Client: Which surface of the target does the binder cover?

Consultant: A mostly helical patch on antibiotic biosynthesis monooxygenase from Polymorphobacter, with exposed hydrophobic side chains among polar ones. All structures and outcomes here are computed, and none comes from a binding measurement.

Client: The target sequence, possibly one domain of the protein, is: MIIIIARAEVDPEALEIVEAAMAKMMRATWEEPGCISYSMAVEDRERGIISVVERWEDEAAIKRHFAMPHMAIFNAAVAGHGRSMDAKMYDAANERALPA

The starting nanobody is: EVQLVESGGGQVETGGSLRLSCQASGSISGIYLMAWFRQRPGKEREFVATISMIEDTTTYGSSVKGRFTISRDNAKSTVYLQMNSLKPEDTAVYYCYANMPYSQSWGQGTQVTVSS

This is the structural model for those sequences.
Amino acid sequence: MIIIIARAEVDPEALEIVEAAMAKMMRATWEEPGCISYSMAVEDRERGIISVVERWEDEAAIKRHFAMPHMAIFNAAVAGHGRSMDAKMYDAANERALPA
Amino acid sequence: EVQLVESGGGQVETGGSLRLSCQASGSISGIYLMAWFRQRPGKEREFVATISMIEDTTTYGSSVKGRFTISRDNAKSTVYLQMNSLKPEDTAVYYCYANMPYSQSWGQGTQVTVSS
Repeated sequence: MIIIIARAEVDPEALEIVEAAMAKMMRATWEEPGCISYSMAVEDRERGIISVVERWEDEAAIKRHFAMPHMAIFNAAVAGHGRSMDAKMYDAANERALPA
Repeated sequence: EVQLVESGGGQVETGGSLRLSCQASGSISGIYLMAWFRQRPGKEREFVATISMIEDTTTYGSSVKGRFTISRDNAKSTVYLQMNSLKPEDTAVYYCYANMPYSQSWGQGTQVTVSS
């Protein structure tokens, strides 16, 4: 399993547009083979901070995700509103319950 | 880095045809998807067509489906948009788009004008 953790900064004045695009992107991504979970949410509205957490079965699923038409549609909808992004990918194994 | 150069825009009569070209330079093997978008006068940029560089699957916007065809020529590092049965509503600046991991590229656009 692969986990992606990302944090993006966008223009706060564009959040209405960005949130609408995020909702459409998430709904389309949830239907992709190999998508375990996919979440984008506003962490801080005043600063325009978006928190992103993704879980994928394998790297092949992530490569297919980059080739999906909703990826292009999302990027076009938010073009010019992004300030920065940091994204990291982690190999994850041995999922377990929280400690008692 | 990937750079995109569009060509093939121009003026054409209603019912006519036009073929747009988008030549990619740089690391074409890093591109997962190429697409065409357009911006009609006074409107936001809208999706026209995509082609997956992995599986060659194609997708079209509802307003162009059945009239437009996206294709590629890997030997020339070029993606095409064949536009048939053109309508005045198709008048727009057409943009080429490429998606890579964590980045994207846009062309400068090419004008298509469909006269009645």

Consultant: Numbering runs sequentially along each chain, without an antibody scheme. The patch spans target Lys63 to Ala76. Each round modifies the best design so far, the parent sequence. Substituted residues are always the binder's.

Client: What happens with tyrosine in place of Leu33 and phenylalanine in place of Pro101?

Consultant: Leu33, in CDR1, rests on target Ala67 and Met68, and Pro101, in CDR3, on target Phe66. The pair comes out far behind in the prediction, with no reliable pose. Either ring might crowd the interface.

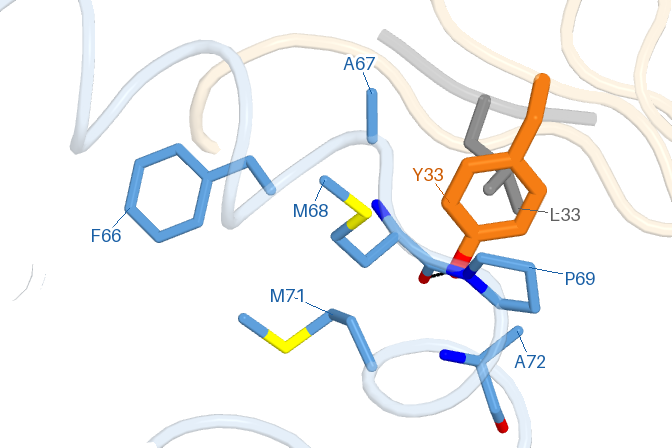
Tyrosine in place of Leu33 near target Ala67 and Met68, with the old side chain gray, the new one orange and target residues blue. These views use one predicted model apiece and draw its polar contacts as dashes; a bond that most other predictions lack is treated as absent in the text.

Client: And arginine in place of both Tyr32 and Gln104?

Consultant: Tyr32, in CDR1, lies against target Lys63, Phe66 and Ala67, while Gln104, in CDR3, hydrogen-bonds to target Asn75. This variant finishes far behind, its placement uncertain. Positive charge near target Lys63 may be unfavorable.

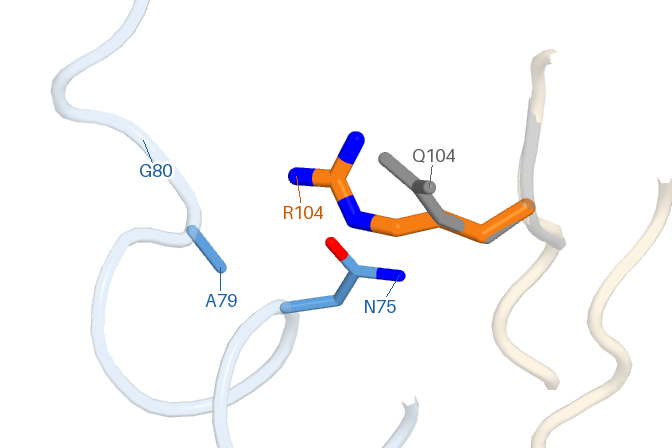
Arginine in place of Gln104, overlaid on the parent's pose near target Asn75.

Client: How about phenylalanine in place of Leu33, with isoleucine in place of Thr59?

Consultant: Leu33 meets target Ala67 and Met68, and Thr59, in CDR2, meets target Pro69. The prediction puts this far behind, without a trustworthy pose. Both substitutions are hydrophobic, so shape may be the difficulty.

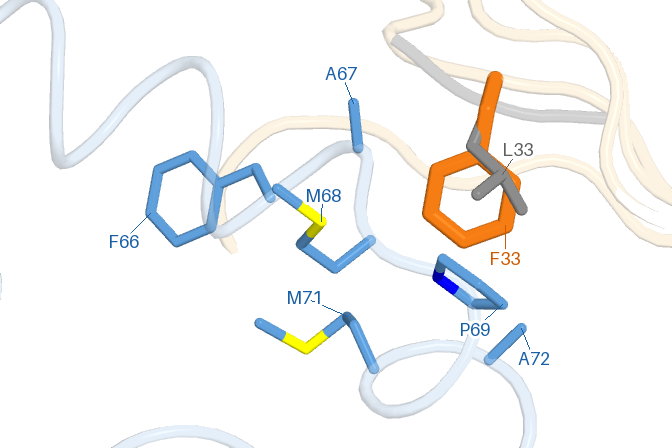
Phenylalanine in place of Leu33, near target Ala67 and Met68.

Client: What about arginine in place of Leu33 and Thr59, plus phenylalanine in place of Tyr102?

Consultant: The old residues touch target Ala67 and Met68, Pro69, and Phe66, respectively. The combination comes out far behind, with no dependable binding arrangement. Long, charged side chains plausibly suit this nonpolar stretch poorly.

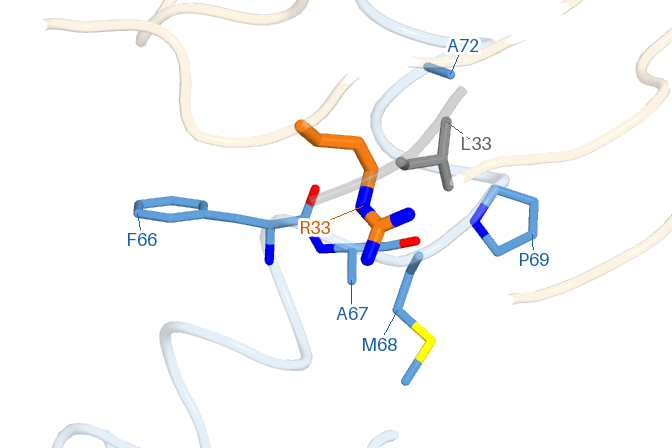
Arginine in place of Leu33, near target Ala67, Met68 and Pro69.

Client: Suppose we take tryptophan in place of Tyr32 and tyrosine in place of Leu33?

Consultant: Together the original pair covers target Lys63 and Phe66 through Met68. The variant lands far behind, and its pose is unresolved. Every enlargement at binder position 33 so far accompanies a setback, suggesting limited room, though none is tested alone.

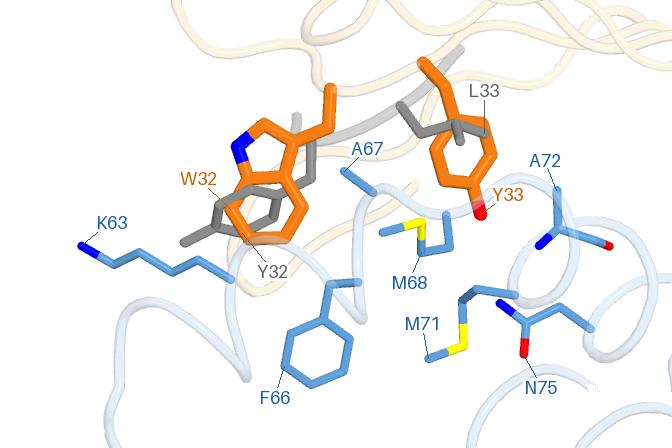
Tryptophan in place of Tyr32 and tyrosine in place of Leu33, near target Phe66 and Ala67.

Client: What does tyrosine in place of Glu55 do?

Consultant: Glu55, in CDR2, only grazes target Arg64. Yet this substitution alone comes out far behind, leaving no credible pose. So faint a contact hardly explains it, although attraction between opposite charges may matter. The starting design remains the parent sequence.

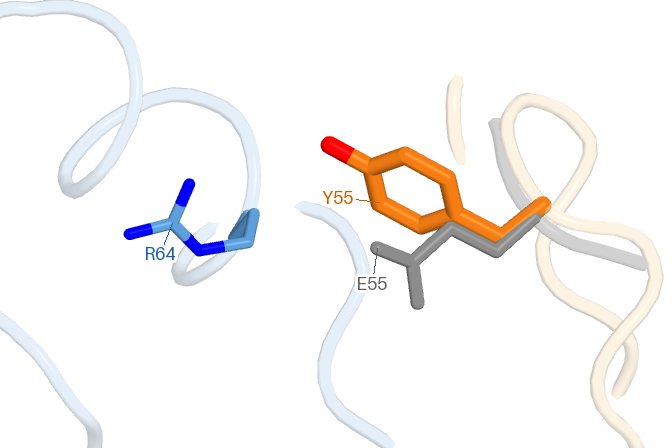
Tyrosine in place of Glu55, overlaid on the parent's pose near target Arg64.

Client: And glycine in place of Ser103, with proline in place of Gln104?

Consultant: Ser103 has no lasting target contact, while Gln104 touches and hydrogen-bonds to target Asn75. The pair comes out ahead in the prediction and becomes the parent sequence. Gly103 stays clear of the target, and Pro104 rests against Asn75 without the hydrogen bond. Flexible glycine beside rigid proline may favor a suitable CDR3 shape.

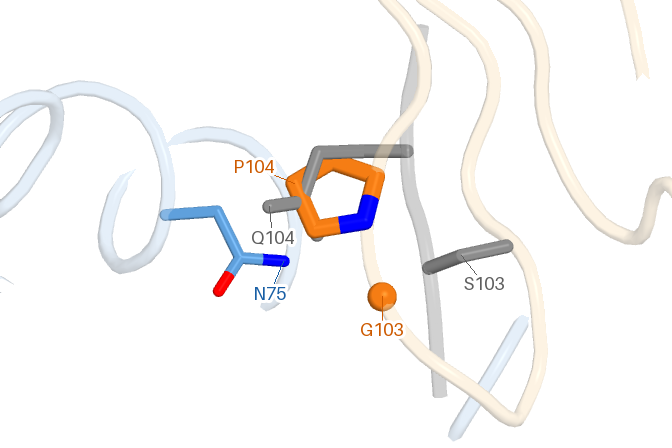
Glycine in place of Ser103 and proline in place of Gln104, near target Asn75.

Client: How does alanine in place of Pro101 fare?

Consultant: In this parent, Pro101 only brushes target Phe66. Alanine comes out ahead and is carried forward. It sits against Phe66, perhaps because removing proline's backbone constraint lets a small side chain settle closer. Here the credit belongs to a single substitution.

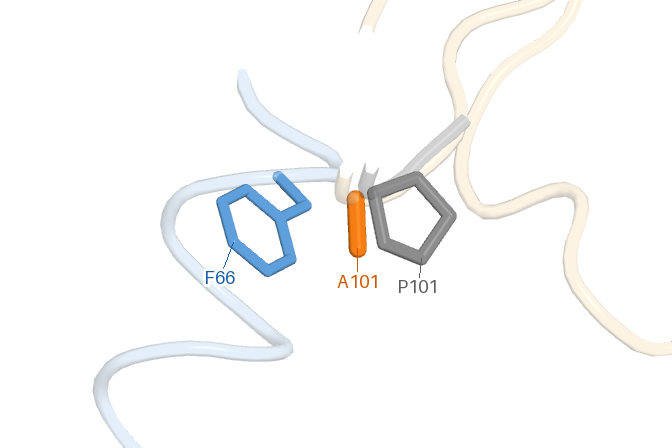
Alanine in place of Pro101, beside target Phe66.

Client: What about histidine in place of Tyr97, phenylalanine in place of Tyr102 and arginine in place of Pro104?

Consultant: Tyr97, in CDR3, lies on target Ala72 and Asn75 and hydrogen-bonds to the latter. Pro104 also touches Asn75, while Tyr102 now has no steady contact. The result is far behind, with no convincing pose. Histidine may be too short to reproduce tyrosine's bond, but the other substitutions could also contribute.

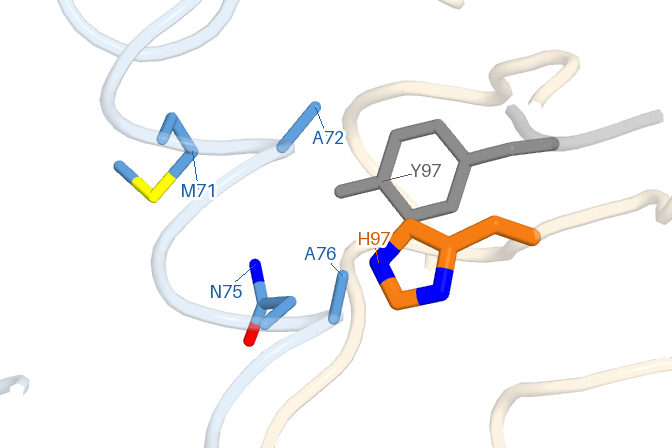
Histidine in place of Tyr97, near target Ala72 and Asn75.

Client: And leucine in place of Tyr32, alanine in place of Leu33 and leucine in place of Ile54?

Consultant: Tyr32 touches target Lys63, Phe66 and Ala67, and Leu33 now spans target Ala67 to Pro69. Ile54, in CDR2, meets target Lys63 and Ala67. The prediction places this trio ahead, making it the parent sequence.

Leu32 keeps Phe66, Ala33 keeps Ala67, and Leu54 meets Lys63 and Arg64. Binder Phe37 also picks up target Ile73, a contact it has in the starting design. Smaller CDR1 side chains may let the surfaces seat better, though no substitution is isolated.

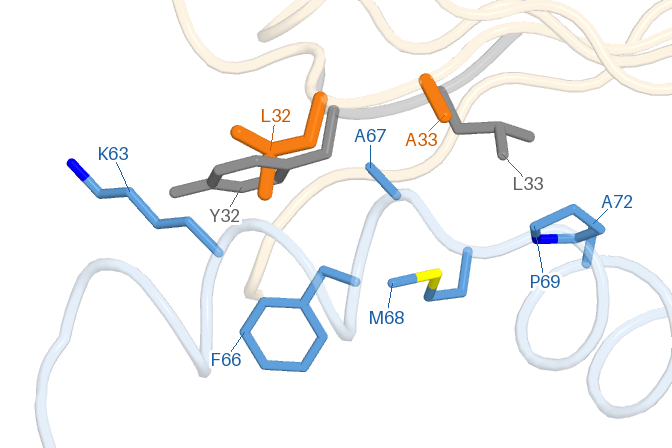
Leucine in place of Tyr32 and alanine in place of Leu33, near target Phe66 and Ala67.

Client: What follows from phenylalanine in place of Ala101 and tyrosine in place of Pro104?

Consultant: Ala101 contacts target Phe66, and Pro104 target Asn75. This pair comes out far behind. Phe101 reaches target Ile62 and Met89 as well as Phe66, and Tyr104 stays on Asn75. Wider contact need not mean better fit, and the rings may strain the loop.

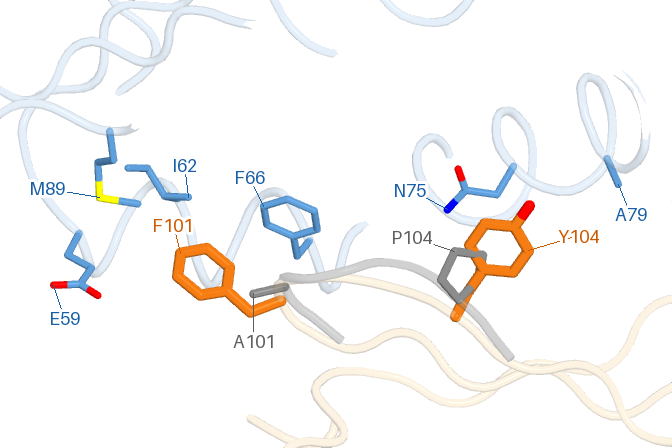
Phenylalanine in place of Ala101 and tyrosine in place of Pro104, near target Ile62, Phe66, Asn75 and Met89.

Client: How about valine in place of Thr50 and serine in place of Tyr97?

Consultant: Thr50, in CDR2, touches target Pro69, while Tyr97 covers target Ala72 and bonds to Asn75. The variant falls far behind in the prediction. Val50 retains Pro69, but Ser97 loses steady contact. Binder Asn99 gains target Ala72, and binder Leu54 loses target Arg64. Serine probably cannot span the gap that tyrosine fills.

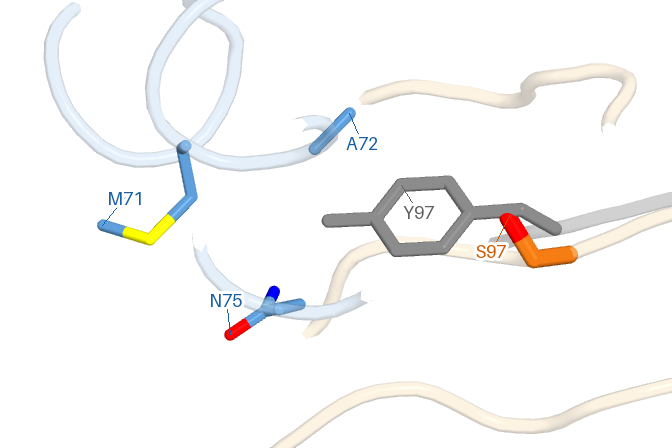
Serine in place of Tyr97, near target Ala72 and Asn75.

Client: And phenylalanine in place of Leu32, with aspartate in place of Leu54?

Consultant: Leu32 rests on target Phe66, and Leu54 on target Lys63 and Arg64. These substitutions come out far behind. Phe32 touches Lys63 and Phe66, but Asp54 makes no stable contact, and binder Ala101 loses Phe66. Despite the nearby positive charges, position 54 seems to need nonpolar packing against the carbon chains of lysine and arginine.

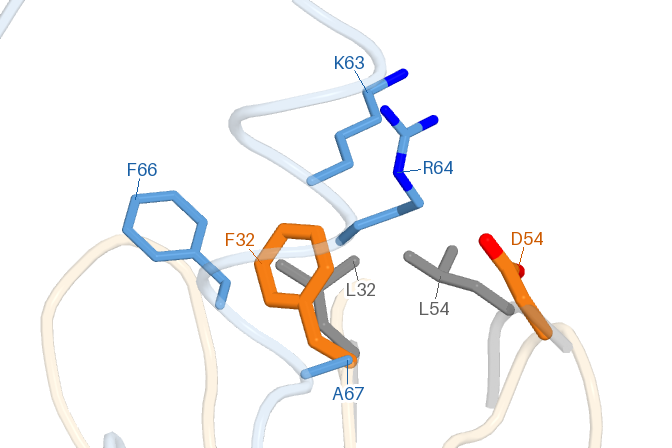
Phenylalanine in place of Leu32 and aspartate in place of Leu54, near target Lys63, Arg64 and Phe66.

Client: What about valine in place of Ala33 and methionine in place of Asn99?

Consultant: Ala33 touches target Ala67, and Asn99, in CDR3, hydrogen-bonds to the backbone of target Phe66. The prediction leaves this pair far behind. Val33 keeps Ala67, while Met99 lies against target Phe66 and Met71 without the bond. Leaving that backbone group unpartnered is a plausible cost, as is valine's extra bulk.

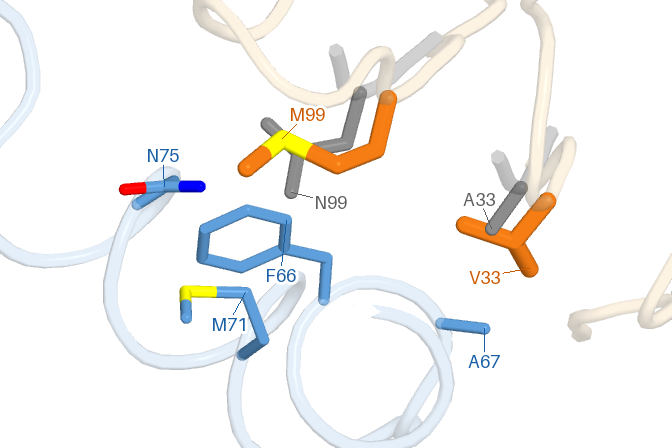
Valine in place of Ala33 and methionine in place of Asn99, near target Phe66, Ala67 and Met71.

Client: And phenylalanine in place of Met53, with isoleucine in place of Leu54?

Consultant: Met53, in CDR2, has no consistent target contact, while Leu54 meets target Lys63 and Arg64. This design comes out ahead and becomes the parent sequence. The restored Ile54 adds target Ala67, and binder Glu55 now rests against Arg64. Isoleucine's branching may fit better, although Phe53, still off the target, could help by shaping the loop.

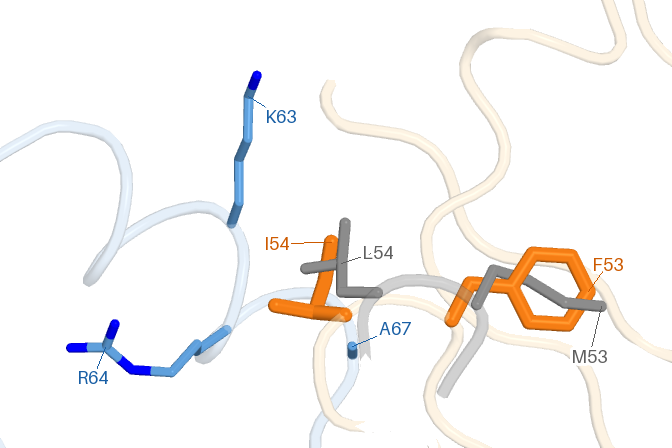
Phenylalanine in place of Met53 and isoleucine in place of Leu54, near target Lys63, Arg64 and Ala67.

Client: What happens with glutamate in place of Leu32, glycine in place of Ala33 and histidine in place of Asn99?

Consultant: Leu32 and Ala33 touch target Phe66 and Ala67, respectively. Asn99 here hydrogen-bonds to both the Phe66 backbone and target Asn75. Far behind is where this variant ends up, with no pose to rely on. It probably sacrifices nonpolar packing and hydrogen-bond geometry together.

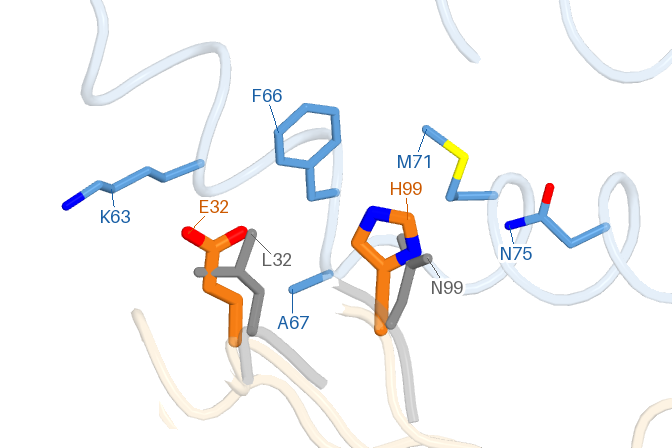
Glutamate in place of Leu32 and histidine in place of Asn99, near target Phe66 and Asn75.

Client: How about tryptophan in place of Ile54 and isoleucine in place of Tyr97?

Consultant: Ile54 meets target Lys63, Arg64 and Ala67, while Tyr97 contacts target Ala72 and bonds to Asn75. The pair comes out far behind, and the binder adopts a different pose. Trp54 lies on target Ile62, Lys63, Phe66 and Met89, and Ile97 on target Ala76. Added bulk and a lost hydrogen bond may together dislodge the earlier arrangement.

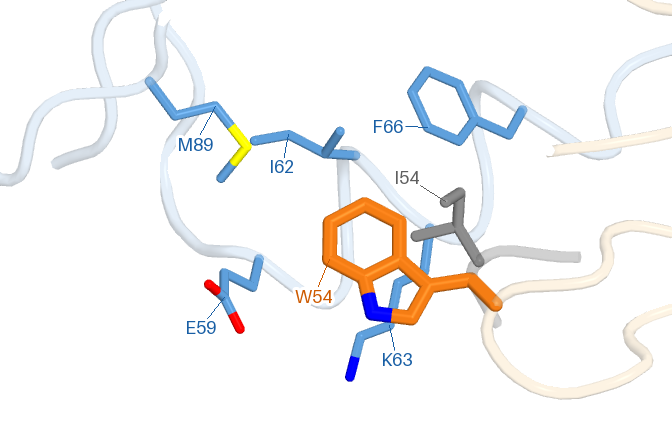
Tryptophan in place of Ile54 near target Ile62, Lys63, Phe66 and Met89, with the parent overlaid on the new pose.

Client: Which design is best overall?

Consultant: The one from the round introducing Phe53 and restoring Ile54. It also carries Leu32, Ala33, Ala101, Gly103 and Pro104, and comes out far ahead of the start, with a confidently predicted interface.

Its sequence is: EVQLVESGGGQVETGGSLRLSCQASGSISGILAMAWFRQRPGKEREFVATISFIEDTTTYGSSVKGRFTISRDNAKSTVYLQMNSLKPEDTAVYYCYANMAYGPSWGQGTQVTVSS

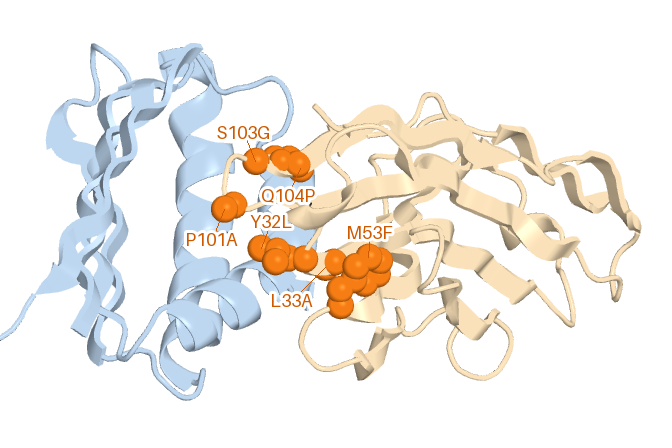
The final complex, target pale blue and binder pale orange, with side chains differing from the start as orange spheres.

Client: So what does this target want from a binder?

Consultant: The predictions favor compact nonpolar side chains around target Phe66 and Ala67, supplied by binder Leu32, Ala33 and Ala101. Binder position 54 suits a medium-sized aliphatic residue against target Lys63 and Arg64, with Glu55 alongside.

They also favor keeping binder Tyr97 and Asn99, which hydrogen-bond to target Asn75 and, for Asn99, the Phe66 backbone, with Pro104 nearby. Binder Thr50 and Thr59 cover target Pro69. The framework aromatics Phe37, Phe47 and Trp106 cover target Ala72, Ile73 and Ala76, though they are never varied.

The predictions argue against large rings at binder positions 33, 54, 101 and 104, charge at 32, 33 or 54, and replacing Glu55, Tyr97 or Asn99. Since most substitutions come in groups, the evidence for individual residues is firmest for alanine over proline at 101 and glutamate over tyrosine at 55.